# Designing a minibinder around an acylphosphatase's Ile65

Ile65 puts a branched, greasy side chain on a surface loop of our target, an acylphosphatase from Alphaproteobacteria. Nearby, a target helix presents Gln19, Trp20 and Val23, while Arg18 and Arg89 form a positively charged flank. Every structure here, and every verdict on binding, comes from computation rather than experiment.

Target sequence: MQAVRVRIFGQVQGVGYRQWVEVTARANGLTGWVRNRADGSVEAIFQGTVVQVQQIVADCRRGPISARVSHVESEEVSFDPALAASFVRLSTV

Starting minibinder, 81 residues: GNPFSTPAEKRMARRILRRLEKPFKNIREGTEVAVAIENELRRYPGSPAADRVRRRLKRVVRRLGSMDMRLDRREQIAEAL

Predicted starting complex, target first:
């Protein structure tokens, strides 16, 4: 199991990014969350198998068809069992 | 690459455009449909028929994202009251 935090920069808000993340993460059995940030970026935590986590992080560099991703930052974080039940969208911060 | 679409590519495009004409029950259904279509379209790089679908799909996905942003803003305002 692996947990990764990402920050996605570019034209990534108002273009279906969070929805794309939710659908993709749930379809692959990933848990965690996604949210918009006030600075215009998207932030997420992905938890799952190493293969599934690495795949979605790679997919974030592309995003949904309407997005224009300029940069993705990622860092490995500790797996959090409290986040293991679902994948959810959080409020903008 | 080839500037013409094959009959199979044209059939794929008509099927998808017809699906996109139908209303979605909600933002989640619309997003699931859009993701599936994006995945299918990656099989057809350089296809004019697929490019037509990509253009329509971009508009659909932007509308879904705008609807979601409007709902998010309404919730923030309601919580502030």
């Amino acid at each position: 199991m692996q947990a990764v935090r990402v920050r996605i920069f570019g034209q990534v808000q108002g273009v279906g990014y969070r929805q794309w993340v939710e659908v993709t993460a749930r379809a692959n059995g990933l848990t965690g969350w996604v949210r918009n940030r006030a600075d215009g970026s998207v932030e997420a935590i992905f938890q799952g198998t190493v293969v599934q986590v690495q795949q979605i992080v790679a997919d974030c560099r592309r995003g949904p068809i309407s997005a224009r991703v300029s940069h993705v930052e990622s860092e490995e974080v500790s797996f959090d069992p409290a986040l293991a039940a679902s994948f959810v969208r959080l409020s903008t911060v | 690459g080839n500037p013409f679409s094959t009959p199979a590519e044209k059939r794929m495009a008509r099927r998808i455009l017809r699906r996109l004409e139908k209303p979605f029950k909600n933002i989640r259904e619309g997003t699931e449909v859009a993701v599936a279509i994006e995945n299918e379209l990656r099989r057809y790089p350089g296809s004019p028929a697929a490019d037509r679908v990509r253009r329509r799909l971009k508009r659909v996905v932007r509308r879904l994202g705008s609807m979601d942003m409007r709902l998010d803003r309404r919730e923030q305002i309601a919580e502030a009251l």

The binder meets this surface with its second and third helices. Its Glu38, Arg54, Leu57, Lys58 and Val61 surround the target's Ile65, its Thr31, Glu32 and Val35 lie along the target helix, and its Asp68 and Asp72 face the charged flank. Each variant is built on the current lead, the best design so far, and compared with it. Mutations always refer to the binder.

## The first helix and the Ile65 loop

I16V likely binds on par with the current lead. Position 16 is in the binder's first helix, where neither isoleucine nor the smaller valine makes lasting contact with the target. The starting design stays in front.

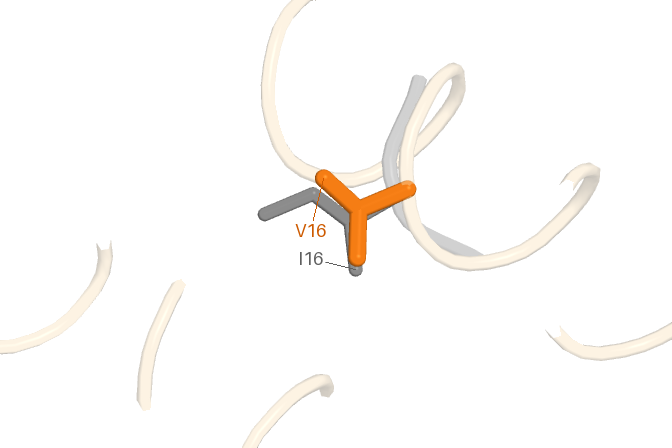
I16V, with no target residue near enough to draw; close-ups show the old side chain in gray, the new in orange and target residues in blue. Dashes in these pictures mark polar contacts in a single prediction; a bond that most other predictions lack is treated as absent in the text.

Variant E38V/G65Y is predicted to lower affinity sharply. The binder's Glu38 rests against the target's Pro64 and Ile65 and hydrogen-bonds to the Ile65 backbone, while its Gly65 grazes target residues Gly14 to Gly16 and Gln19. The variant has no reliable bound model. Valine cannot make that side-chain hydrogen bond and tyrosine may not fit, but the two effects cannot be separated.

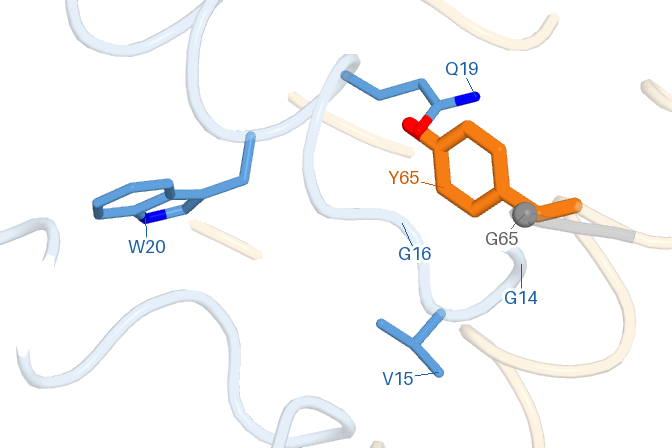
G65Y overlaid on the earlier pose, near the target's Gly14, Val15, Gly16, Gln19 and Trp20.

With E38A alone, the binder is expected to hold the target far more loosely. Again no trustworthy pose emerges. Alanine has neither the reach to cover the target's Pro64 and Ile65 nor an oxygen to accept a backbone hydrogen bond, so Glu38 looks like an anchor.

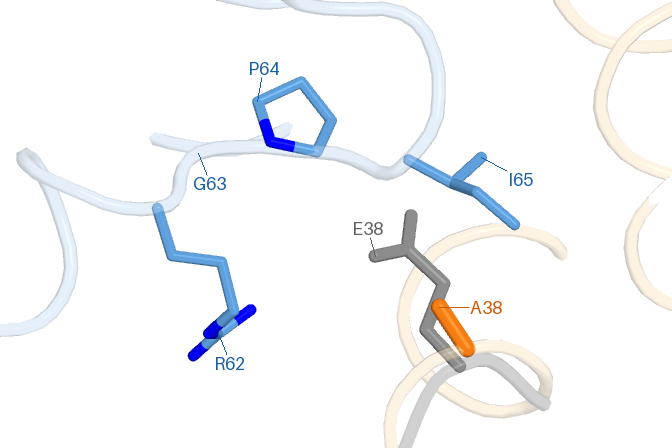
E38A overlaid on the earlier pose, beside the target's Arg62, Gly63, Pro64 and Ile65.

## The charged flank and the target helix

Predicted binding deteriorates after S66A/D72N. The binder's Asp72 forms a salt bridge with the target's Arg18 and a hydrogen bond to Thr92, whereas neutral Asn72 only skims that patch. Ala66 loses serine's faint touch on the target's Gly14. New packing by the binder's Arg42 and Arg62 evidently does not compensate, and either mutation could be responsible.

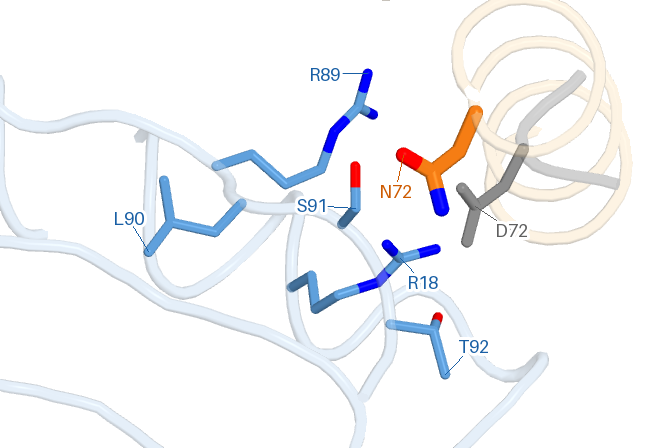
D72N near the target's Arg18, Arg89, Ser91 and Thr92.

E32T is likely a match for the current lead. Glu32, on the binder's second helix, leans on the target's Val23, which the shorter threonine hardly reaches. The binder's Val35 also loses its packing on the target's Trp20. These small losses seem tolerable, but there is no gain to keep.

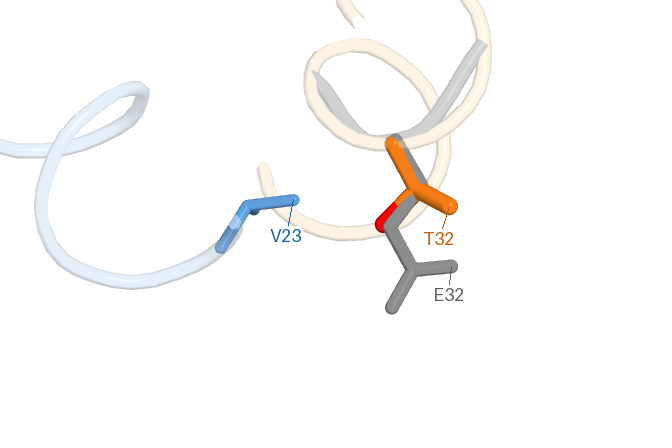
E32T beside the target's Val23.

Variant R42D comes out as strongly affinity-lowering in the prediction. That is surprising: the binder's Arg42 lies near the target's Arg62, so an acid ought to turn repulsion into attraction. Instead, the complex can no longer be modelled with confidence. The contacts do not explain why.

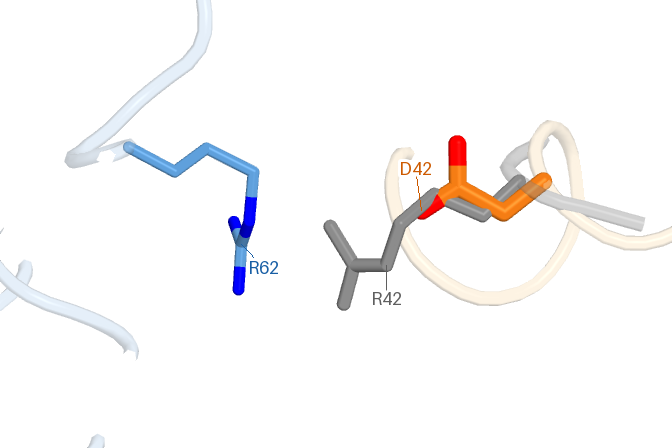
R42D overlaid on the earlier pose, near the target's Arg62.

Given R28E/L57E, the binder is predicted to bind much more weakly, and no dependable pose is found. Arg28 sits near the target's like-charged Arg26, and Leu57, on the binder's third helix, packs against the target's Ile65. Putting a charge beside that hydrophobic side chain is a plausible cause, though neither mutation is tested alone.

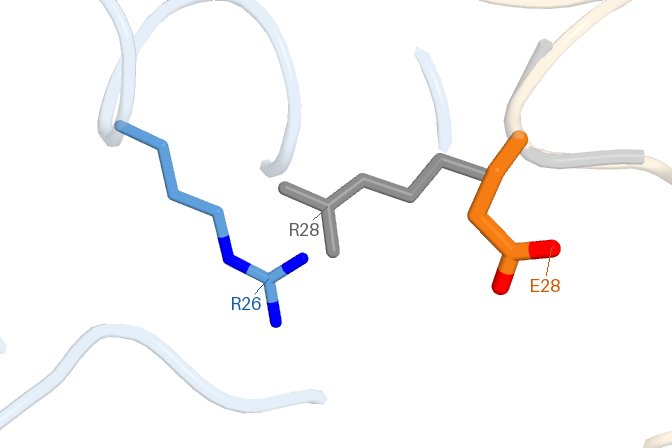
R28E overlaid on the earlier pose, near the target's Arg26.

Binding is computed to fall steeply after V35K. The binder's Val35 nestles against the target's Trp20 and Val23, and with lysine the binder finds no convincing placement. A long, charged side chain probably suits this nonpolar patch poorly, since burying its amine means stripping away water.

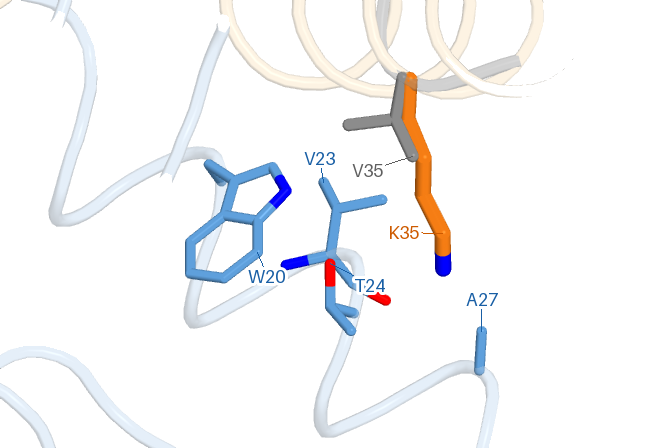
V35K overlaid on the earlier pose, among the target's Trp20, Val23, Thr24 and Ala27.

D72P likely makes a poorer binder than the current lead. Proline gives up aspartate's links to the target's Arg18 and Thr92 and makes no stable contact of its own. It may also distort the binder's third helix. A new hydrogen bond from the backbone of the binder's Arg62 to the target's Ser66 does not rescue it.

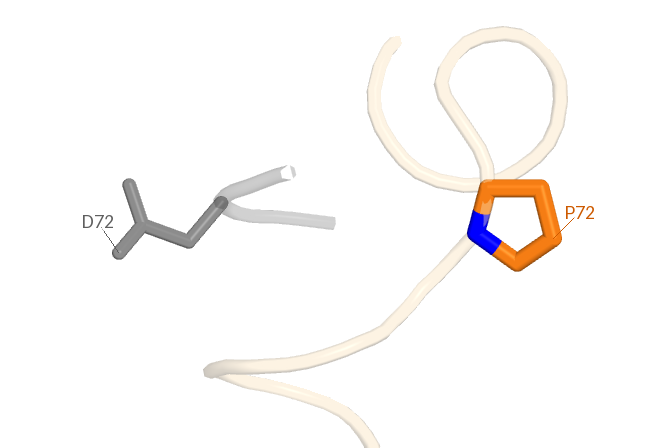
D72P with the old binder overlaid on the new pose and no target residue near enough to draw.

Variant D72T is predicted to preserve affinity. Threonine also gives up the target's Arg18 and Thr92, but it hydrogen-bonds to Arg89 instead. The result holds even though the binder's Val35 and Lys58 lose contacts elsewhere. Position 72 may need some polar link to this flank more than a negative charge. The lead keeps Asp72.

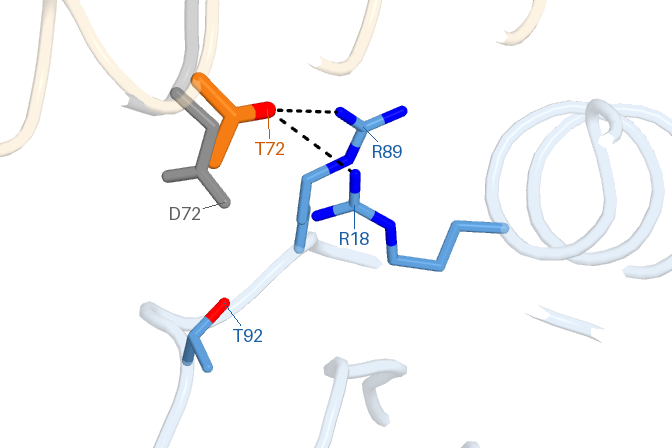
D72T with the target's Arg18, Arg89 and Thr92.

With V35A in place, the binder is expected to bind more loosely. Its pose is uncertain, but a lone methyl group presumably covers the target's Trp20 and Val23 less well than valine does. Together with the lysine result, this suggests that position 35 needs both nonpolar character and some bulk.

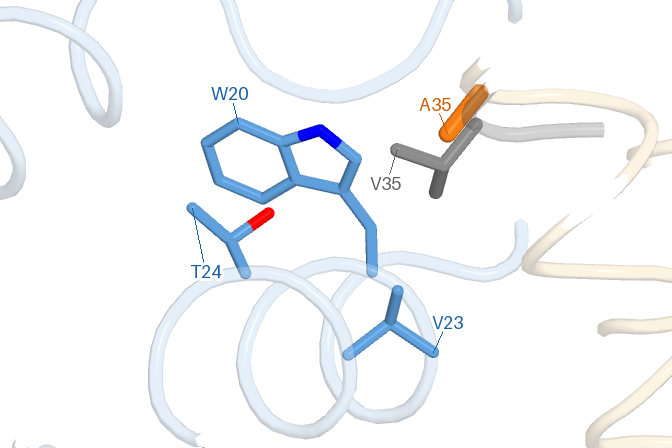
V35A facing the target's Trp20, Val23 and Thr24.

## The third helix across the Gly14 loop

Modelled binding worsens after L64D. The binder's Leu64 only brushes the target's Gln19, and aspartate adds just a light touch on Gly16, yet the whole pose shifts. The binder's Asn39 and Arg42 gain contacts with the target's Trp20, while Glu38 loses its hydrogen bond to Ile65, and Thr31 and Arg54 lose packing. Leucine may help seat the binder despite touching so little.

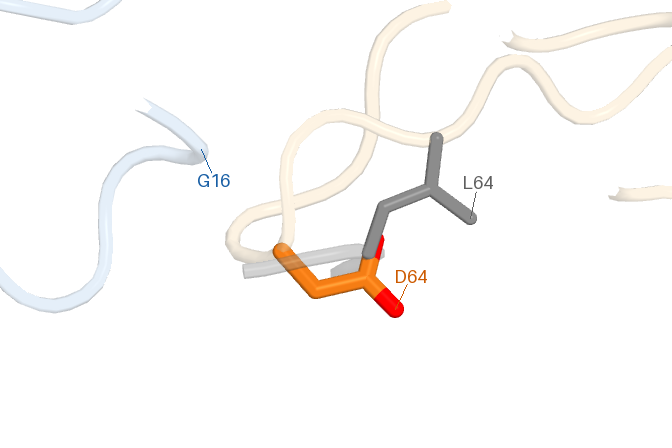
L64D near the target's Gly16.

V61G/M67A is likely a better binder and becomes the current lead. The contacts offer no clear reason. Val61 packs on the target's Ile65, whereas glycine merely grazes Val15, Gly16 and Ser66, and the binder's Lys58 loses its backbone hydrogen bond to that serine. Position 67 has no lasting target contact before or after. Neither mutation can be credited alone.

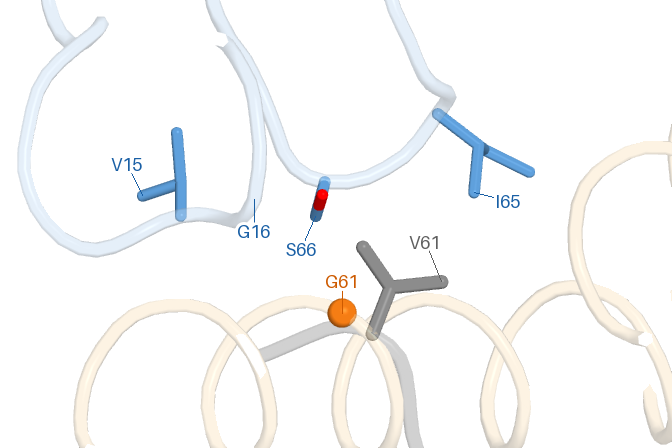
V61G near the target's Val15, Gly16, Ile65 and Ser66.

Variant S66A is predicted to enhance affinity, and it is carried forward. Serine and alanine both touch the target's Gly14 only lightly, so no new contact accounts for the gain. Alanine's greater preference for helices may steady the binder. The result casts suspicion on D72N in the earlier pairing, although the background has since changed.

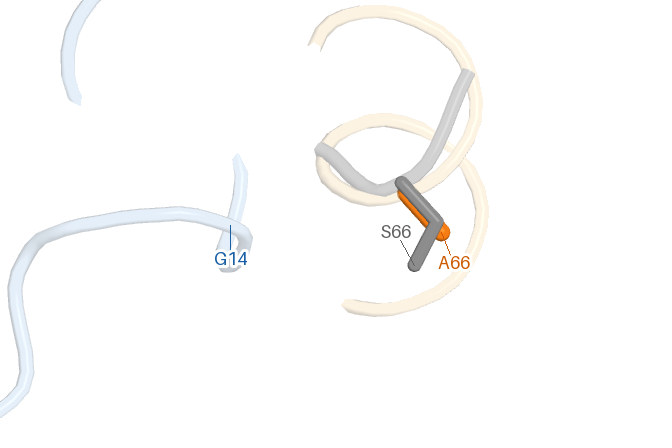
S66A beside the target's Gly14.

## The Ile65 loop and the patch around Thr92

Carrying E38M, the binder is expected to bind far more loosely, with no credible pose. In the current lead, Glu38 adds a salt bridge with the target's Arg62 to its hold on Pro64 and Ile65. Methionine has the length but not the carboxylate. Since valine and alanine also fare badly, glutamate's polar tip is probably what matters.

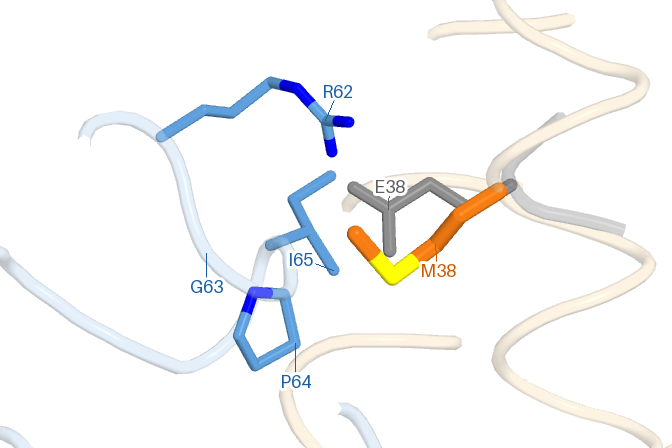
E38M overlaid on the earlier pose, beside the target's Arg62, Gly63, Pro64 and Ile65.

Predicted binding declines after K58V/Q76Y. Val58 keeps lysine's packing on the target's Ile65 and adds Ser66, but Tyr76 loses glutamine's slight contact with Thr92. Hydrogen bonds also vanish from the binder's Asp72 to the target's Thr92 backbone and from its Glu79 to the target's Ser91. The losses cluster near position 76, which is suggestive without isolating it.

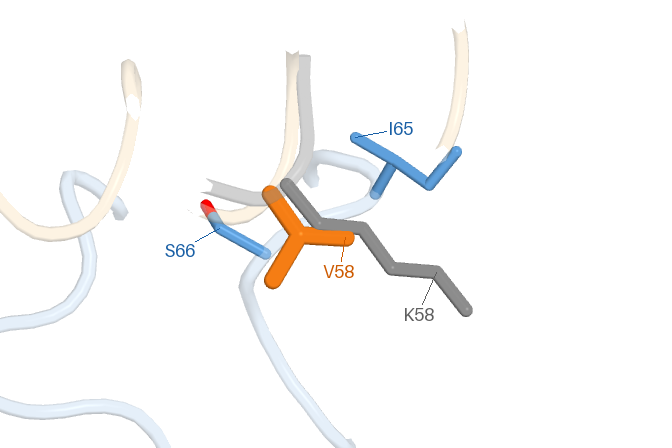
K58V against the target's Ile65 and Ser66.

Q76I is likely a far poorer binder than the current lead. Isoleucine leaves the target's Thr92, and the binder's Asp72 again loses its hydrogen bond to that residue's backbone. The binder's Ile27 gains packing on the target's Gln19. Glutamine may support the local polar network better than bulkier, greasier residues, though these modest changes hardly explain so large a drop.

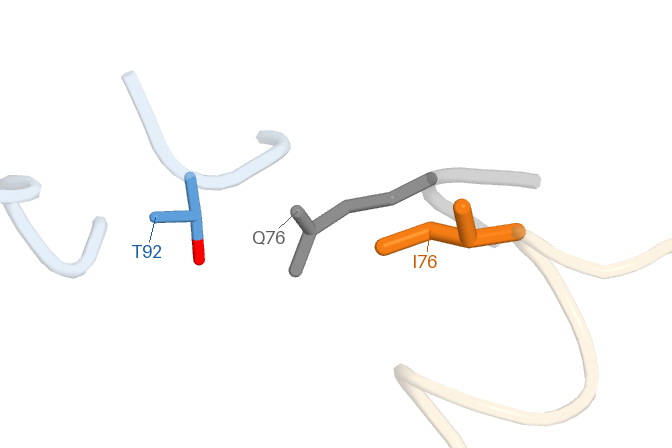
Q76I near the target's Thr92.

Variant T31S/D72H is computed to keep affinity about level, so the lead stands. Ser31 retains threonine's packing on the target's Gln19 but loses Val23. His72 trades the target's Arg18, Ser91 and Thr92 for a hydrogen bond to Arg89, as Thr72 did. The binder's Glu75 and Glu79 lose their links to the flank, while its Ala66 gains a backbone hydrogen bond with the target's Gly14. Gains and losses may roughly cancel.

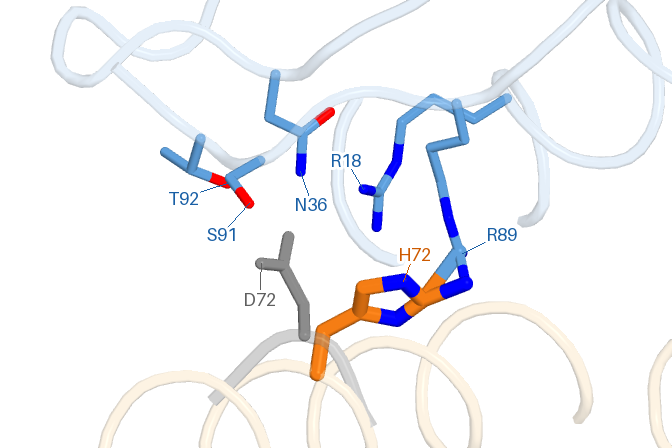
D72H among the target's Arg18, Asn36, Arg89, Ser91 and Thr92.

With G61Y, the binder is predicted to bind more tightly, and this variant takes the lead. Where glycine hardly meets the target, tyrosine packs against Trp20, Pro64, Ile65 and Ser66. Its broad ring appears to span the space between the target's helix and loop, which the original valine, packing only on Ile65, does not do.

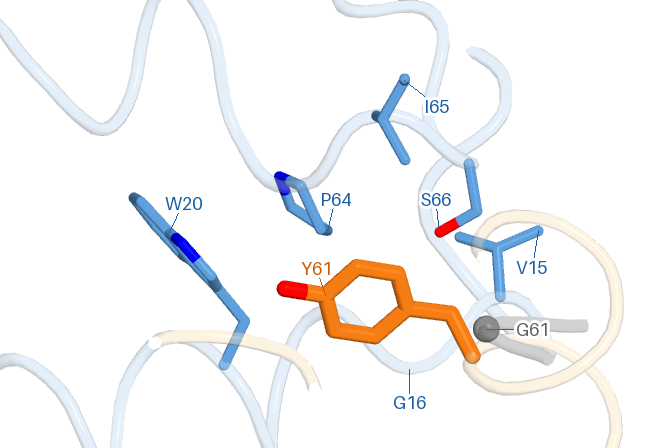
G61Y among the target's Val15, Gly16, Trp20, Pro64, Ile65 and Ser66.

## The whole interface

The best design overall differs from the start by V61Y/S66A/M67A. It is predicted to bind far better than the starting design, and its interface is modelled with confidence.

Final sequence: GNPFSTPAEKRMARRILRRLEKPFKNIREGTEVAVAIENELRRYPGSPAADRVRRRLKRVYRRLGAADMRLDRREQIAEAL

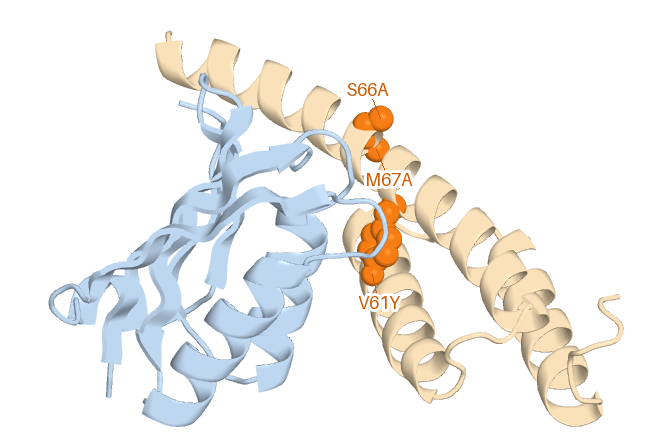
The final complex, with the target in pale blue, the binder in pale orange and the side chains that differ from the start as orange spheres.

The predictions favor a binder that encloses the target's Ile65 and reaches across to Trp20. That means tyrosine at binder position 61, a compact hydrophobe such as valine at 35, and probably leucine at 57. Glutamate at 38 is preferred for its hydrogen bond to the loop backbone. Along the third helix, the models favor leucine at 64 and alanine at 66, with Ala67 retained but never tested alone.

On the charged flank, the favored design pairs its Asp68 with the target's Arg18 and Arg89, although that position is never varied. Position 72 seems to need a side chain that makes a polar bond, whether aspartate, threonine or histidine, and position 76 does best as glutamine.

The predictions argue against nonpolar replacements for Glu38, lysine or alanine at 35, aspartate at 42 or 64, proline at 72 and bulky hydrophobes at 76. They also favor caution with residues that hardly touch the target, since changing one can unsettle the contacts around it.